Q: The target is the DUF192 domain-containing protein from Olsenella profusa.

Target sequence: MSATVVRHVRTPTWSGDVRVLDTFSQRLRGLLGTNASTLPVLICRCSSIHTVGMGYPIDVAFVDGRGVVCGVHRGLMPGKVVSCHGARCVLERPSHSGIWVRESERLEF

Starting minibinder: NEEEEEEEEEEEEELRRLMMALIKYVAKAIRKGKIKLAKELFKFYLEAVDEREEKGKDVSSKKLKKAAKKVRKKLEKYENV

In silico complex, binder last:
């Protein structure tokens, strides 16, 4: 019952299972302390993220209140802070060459 | 129950480690002359402190508090120079 919630997310170009991070500590941590094979995460109520302490680059997508991708960063190196005005949540995954979400796509759950 | 208390204790420990890591990276950014990055990272730390104090929880160890104070003073010096 206290297990991490996993949701299936899709856009026109991408789909995948994501861990939903809802508590403050989960949201602040993001992918920190995980390896490069971990599931992507969806960080609730978030418009700014950091990569401090990460051991690998990440792909990031900011999503607004309508569920539309409003900012994308691929290959974001450790030790950075990025934000997107208007974002209501953030999708993160360990970087890899596969397809990622694109700006203007709508996330569906 | 005992399992719920252990899970909360572990999450609090992880949060403290993360907050200390943030402070260490603030100090590192200052040493590299990346003051803007240091200030942005310190804002994340302050938000964590404010959130925990609103919940009435002890948010940091003496070690963490000392480290945070040190970087705050360093950041103030750069703003005054």

A: Every structure and binding outcome here is computed by a predictive model rather than measured.

Q: The first round is L22V/Y25F. On the binder's first helix, L22 packs against target H50 and V52, and Y25 against target V52 and G53. Do these substitutions weaken binding?

A: Yes, it is predicted to be weaker, so the starting design remains the baseline. No reliable pose emerges. Valine may be too short to reach leucine's partners, though the two changes can't be separated.

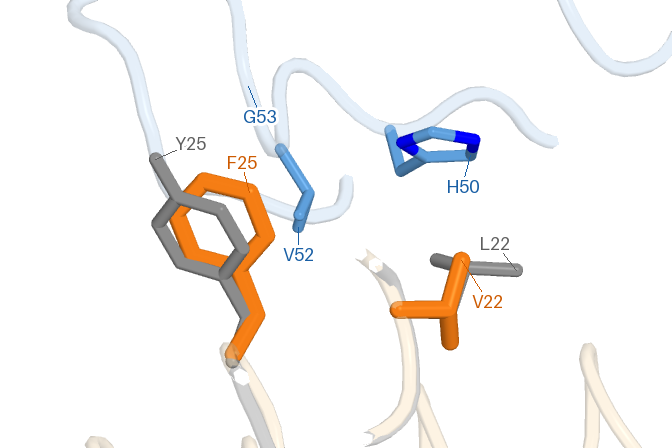
L22V/Y25F overlaid on the earlier pose near target H50, V52 and G53, with old side chains gray, new ones orange and target residues blue. Only one of the repeated predictions is pictured each time, with dashes for its possible hydrogen bonds; some don't hold up in repeat predictions, and the text doesn't count them.

Q: Binder E14, on the same helix, forms a salt bridge with target R29. Does E14Q do anything to binding?

A: Yes, it greatly strengthens predicted binding and becomes the baseline. Glutamine hydrogen-bonds to R29 and lies against it, while binder L18 gains contact with target H50. A neutral partner seems to serve R29, but the size of the gain is unexplained.

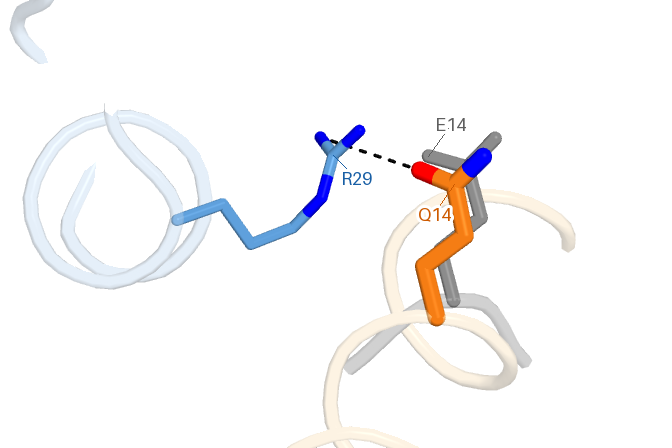
E14Q beside target R29.

Q: Binder E11 grazes target T23, S25 and Q26, and binder L22 rests on target H50 and V52. What does E11D/L22R do?

A: Decline, and the predicted drop is large. The pose shifts, D11 finds no stable partner, and R22 hydrogen-bonds to the backbone of target L28. Arginine's length and charge may displace the helix in this design.

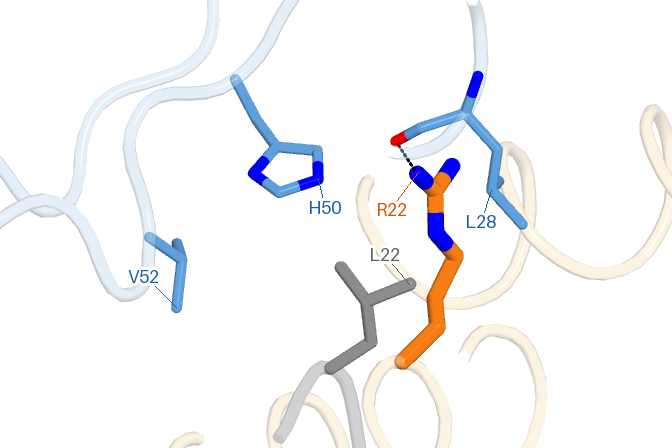
L22R with target L28, H50 and V52.

Q: Binder Y25 now touches target V52 and G79, with binder L22 still on target H50 and V52. Would L22R/Y25F lose grip?

A: Yes, its modelled grip loosens sharply, with no dependable pose. Removing leucine from this largely nonpolar patch is a plausible cause, though untested alone.

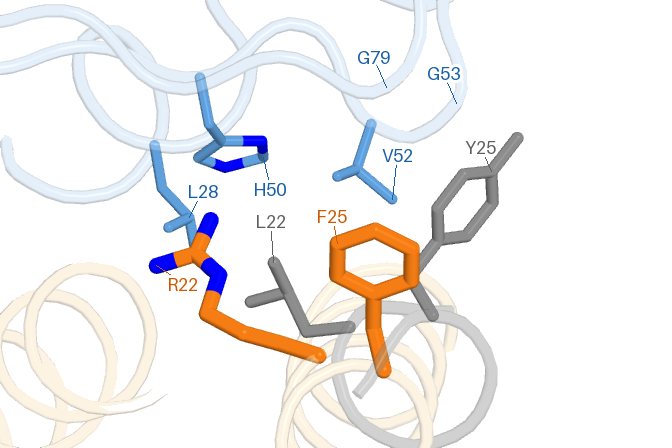
L22R/Y25F with target L28, H50, V52, G53 and G79.

Q: F44, on the binder's second helix, contacts target L28, S48, I49, H50 and V81, while binder E11 only skims the target. Would ordering E11D/F44M give me a better binder?

A: No, a much worse one is expected. The model can't place it with confidence, so there are no contacts to explain why.

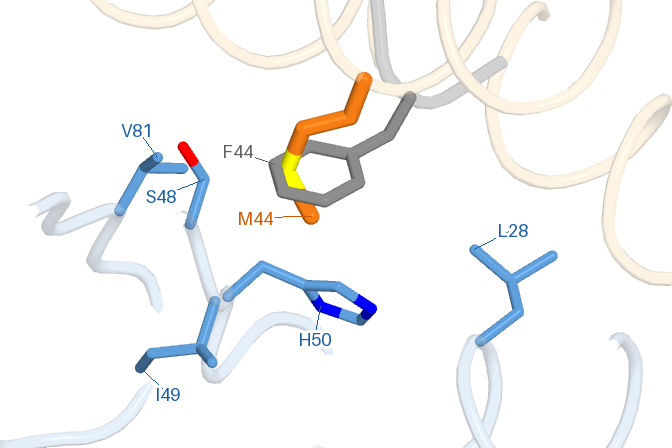
F44M with target L28, S48, I49, H50 and V81.

Q: On the binder's first helix, L15 brushes target F24, S25 and L28, and M19 has no consistent contact. With L15G/M19L, would binding stay the same?

A: No, it is predicted to increase, and both substitutions join the baseline. G15 still only brushes the target, but L19 packs against target F24 and L28. Binder E11 now hydrogen-bonds to target S25 and the F24 and S25 backbone. Despite some lost packing elsewhere, glycine may make room while leucine supplies hydrophobic contact.

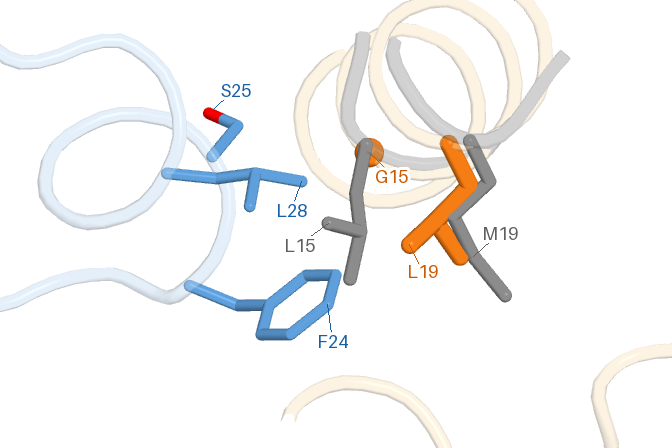
L15G/M19L near target F24, S25 and L28, with the old binder overlaid on the new pose.

Q: Besides those bonds, binder E11 hydrogen-bonds to target T23, and binder Y25 lies on target V52 and G53. Does E11D/Y25F make a weaker binder?

A: No, a stronger one in the model, and this is the new baseline. D11 keeps the same hydrogen bonds, and F25 keeps target V52. A short carboxylate may suit the exposed backbone amides at the start of the target's helix. Both substitutions appeared in earlier setbacks, so their value seems to depend on context.

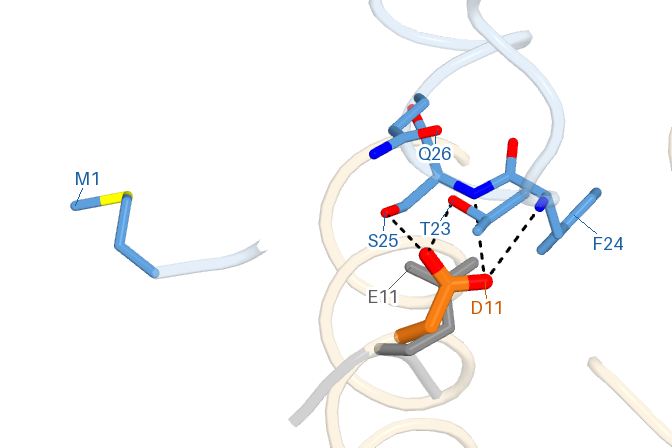
E11D with target M1, T23, F24, S25 and Q26.

Q: Binder G15 sits near target F24, S25 and L28, and E40, on the binder's second helix, touches target V81. Does G15Y/E40W affect binding?

A: Yes, it greatly weakens predicted binding, leaving no trustworthy pose. Either bulky ring could crowd the interface.

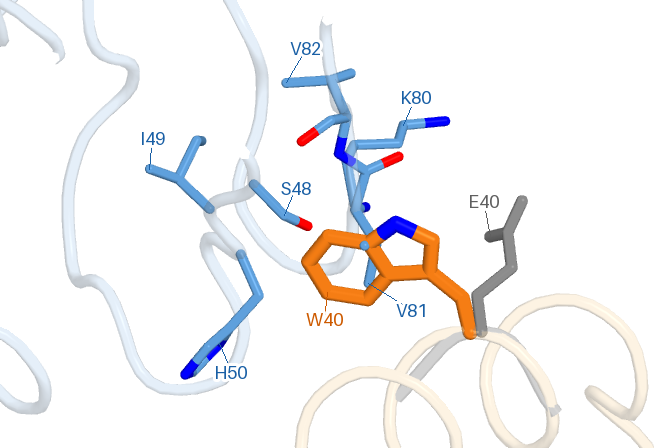
E40W overlaid on the earlier pose near target H50, K80 and V81.

Q: Binder L22 touches target H50, and binder F44 covers target L28 and S48 through H50. What is the effect of L22R/F44M?

A: None to speak of, computationally, so the baseline stands. R22 hydrogen-bonds to H50, and M44 trades target L28 for V81. This baseline apparently accommodates the pair, although both substitutions featured in large drops before.

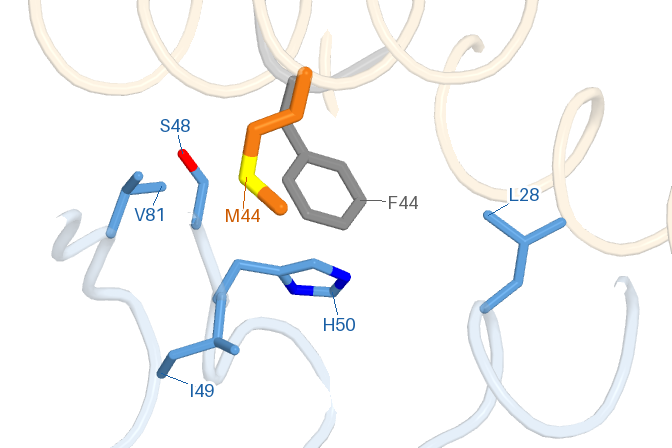
F44M with target L28, S48, I49, H50 and V81.

Q: On the binder's second helix, L37 grazes target V52 and G79 through V81, and R52 leans on target F24. Would L37W/R52Y lose grip?

A: Yes, its predicted grip loosens greatly. W37 packs against the residues leucine grazed, and Y52 touches target F24 and R27, but binder L22 and L41 lose target H50. Bulk at the edges may lift the centre away.

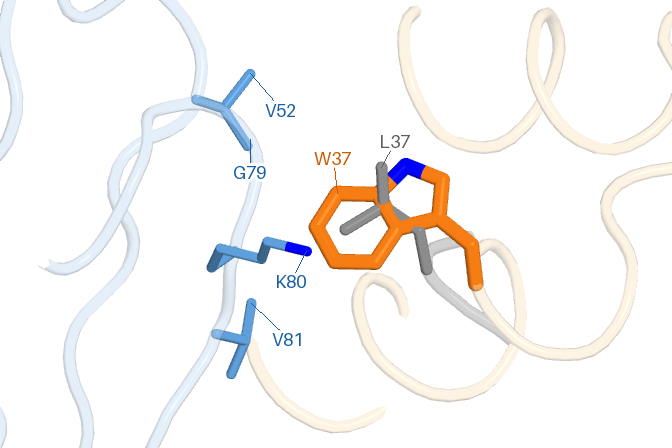
L37W with target V52, G79, K80 and V81.

Q: Binder Q14 hydrogen-bonds to target R29, binder E40 touches target V81, and binder F44 sits on target L28 and S48 through H50. Is Q14E/E40Q/F44M a better binder to order?

A: No, it is modelled as roughly equivalent and isn't kept. E14 restores the salt bridge and touches target S25, Q40 keeps V81, and M44 again swaps L28 for V81. Small gains and losses may cancel.

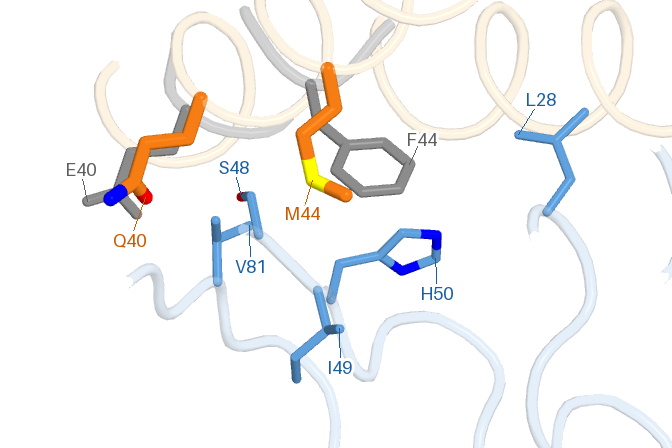
E40Q/F44M with target L28, S48, I49, H50 and V81.

Q: Binder E9, on the first helix, has no lasting contact, and binder E40 and F44 sit as before. With E9R/E40Q/F44M, would binding stay the same?

A: Yes, about the same is expected, so the baseline holds. R9 finds no partner either, and Q40 and M44 repeat their last contacts. Position 9 probably lies outside the interface.

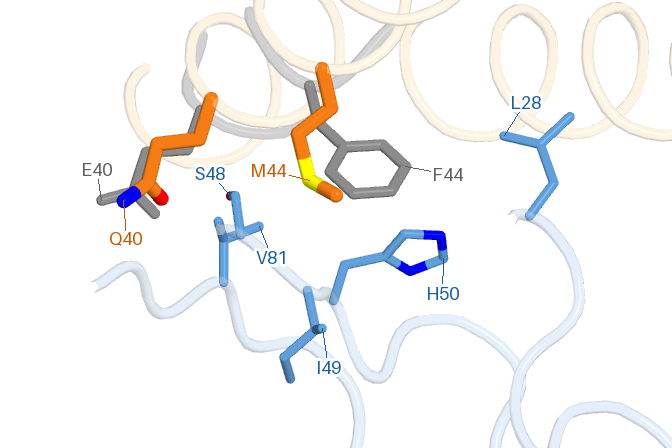
E40Q/F44M beside target S48 through H50, L28 and V81.

Q: Binder L19 contacts target F24 and L28, and binder F44 contacts target L28 and S48 through H50. Does L19F/F44Y weaken binding?

A: No, predicted binding is essentially unchanged, and neither is adopted. Both new rings keep the old partners, suggesting that these sites tolerate modest growth.

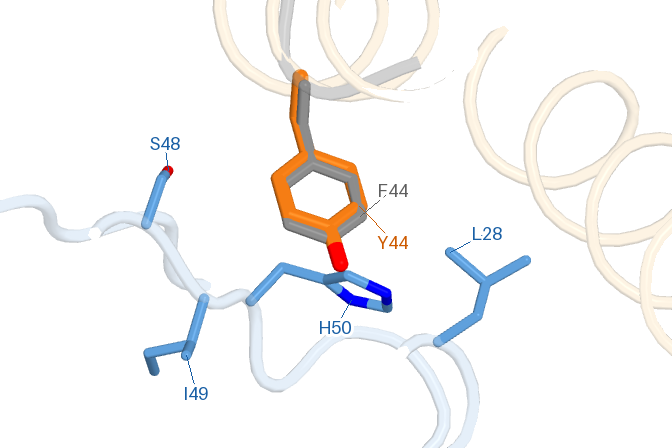
F44Y with target L28, S48, I49 and H50.

Q: On the binder's first helix, L18 packs against target S25, L28 and R29, and L22 against target H50. Does L18F/L22R change binding?

A: Yes, it weakens it in the model. F18 keeps those partners and R22 hydrogen-bonds to H50, but binder F44 loses target L28. Since L22R was tolerated alongside F44M, the larger ring at 18 may be at fault, though that isn't isolated.

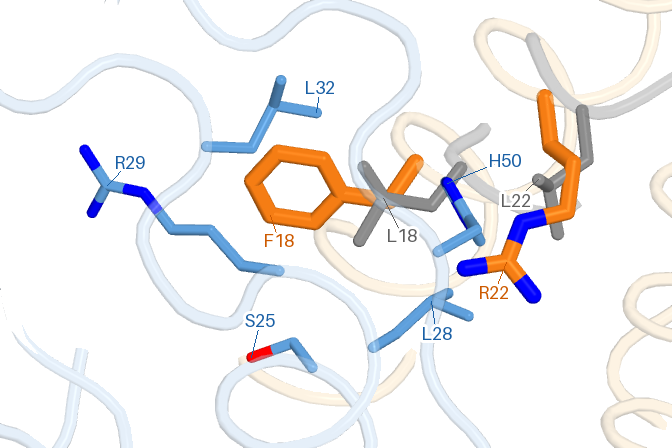
L18F/L22R with target S25, L28, R29, L32 and H50.

Q: Binder D11 hydrogen-bonds to target T23 through S25, and binder F44 covers target L28 and S48 through H50. A verdict on D11F/F44D?

A: Decline, a steep one as computed, with no credible pose. Phenylalanine can't make those hydrogen bonds, and aspartate would bury a charge, so either could be costly.

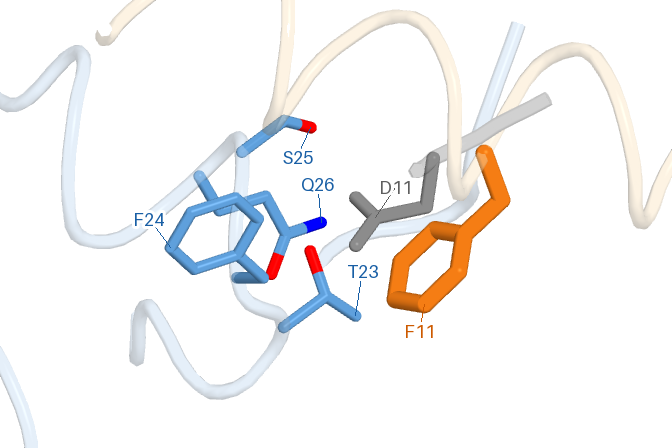
D11F overlaid on the earlier pose near target T23, F24, S25 and Q26.

Q: Binder E40 touches target V81, next to binder F44 on target L28 and S48 through H50. Would E40W/F44H lose grip?

A: Yes, the predicted loss is large, and no convincing pose forms. Both variants carrying W40 fare badly, which suggests crowding, though histidine may also be too polar at 44.

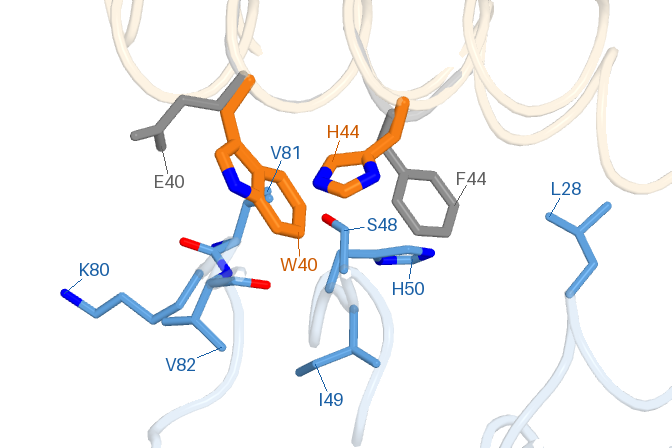
E40W/F44H overlaid on the earlier pose near target L28, S48, I49, H50 and V81.

Q: Binder L19 packs against target F24 and L28, which A48 on the second helix just brushes, and binder K55 sits near the like-charged target R45. Would ordering L19F/A48V/K55E get me a better binder?

A: No, it is predicted to be worse. F19 keeps its partners, V48 grazes only F24, and E55 hardly reaches R45. Binder R52 now approaches target R27, another like charge, and binder L22 loses target H50. Those shifts may outweigh any relief at 55.

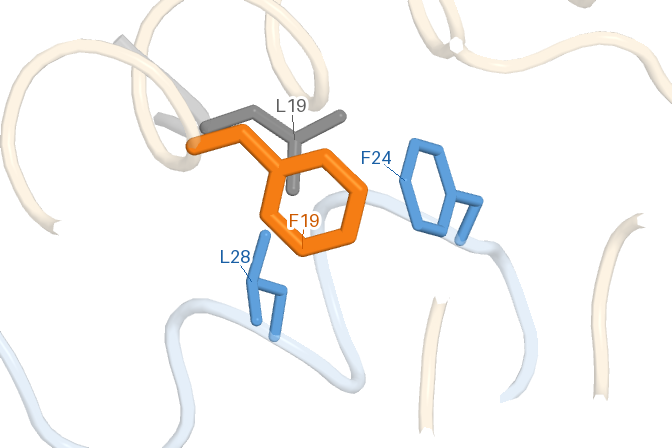
L19F with target F24 and L28.

Q: Binder Q14 hydrogen-bonds to target R29, binder E40 touches target V81, and binder R52 rests on target F24. With Q14E/E40Q/R52A, would binding stay the same?

A: No, it is expected to increase, and all are kept. E14 forms a salt bridge with R29 and packs against it and target S25. Q40 and A52 keep their partners, and binder D11 and K57 gain contact with target F24. Q14E/E40Q was neutral alongside F44M, so trimming the arginine near target R27 may help, though keeping F44 could also matter.

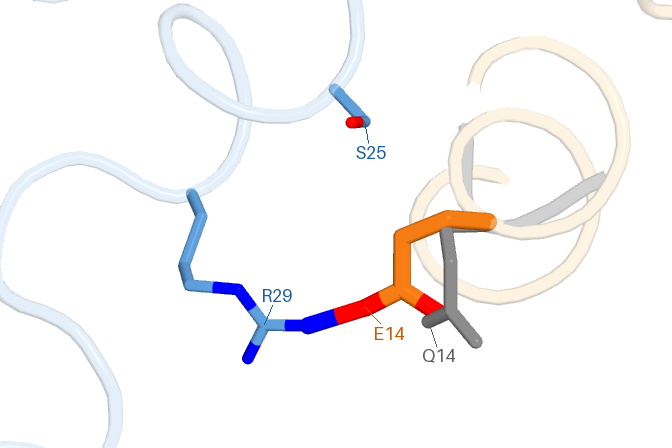
Q14E with target S25 and R29.

Q: Which design is best overall?

A: That last one, with a confidently modelled interface and far better predicted binding than the start. It carries E11D/L15G/M19L/Y25F/E40Q/R52A, with position 14 back to glutamate.

Final sequence: NEEEEEEEEEDEEEGRRLLMALIKFVAKAIRKGKIKLAKQLFKFYLEAVDEAEEKGKDVSSKKLKKAAKKVRKKLEKYENV

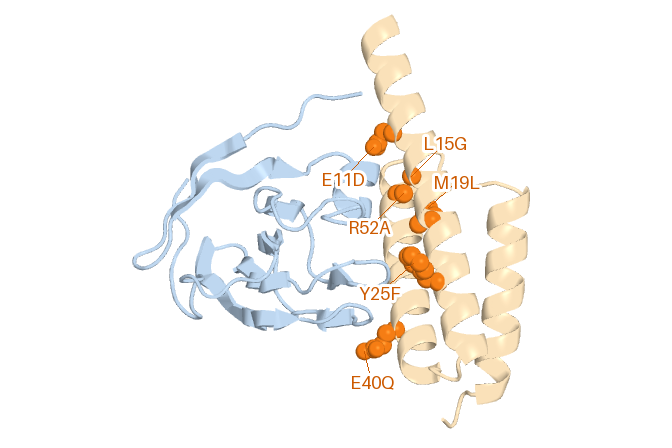
The final complex, with the target pale blue, the binder pale orange and side chains that differ from the start as orange spheres.

Q: What does this target want from a binder?

A: The predictions favor a hydrophobic face with polar anchors. Binder 11 wants a carboxylate for target T23 through S25, and binder 14 wants glutamate or glutamine for target R29, depending on context. Binder L18 and L19 cover target L28, while small residues at binder 15, 48 and 52 seem to leave room for target F24. Binder L22, F25, L37, L41 and F44 cover the surface around target H50 and V52, with methionine or tyrosine tolerated at 44 in later designs.

Mostly on the evidence of combined substitutions, the predictions disfavor large rings at binder 11, 15, 37, 40 and 52, and aspartate or histidine at 44. Replacing binder L22 never comes with a predicted gain.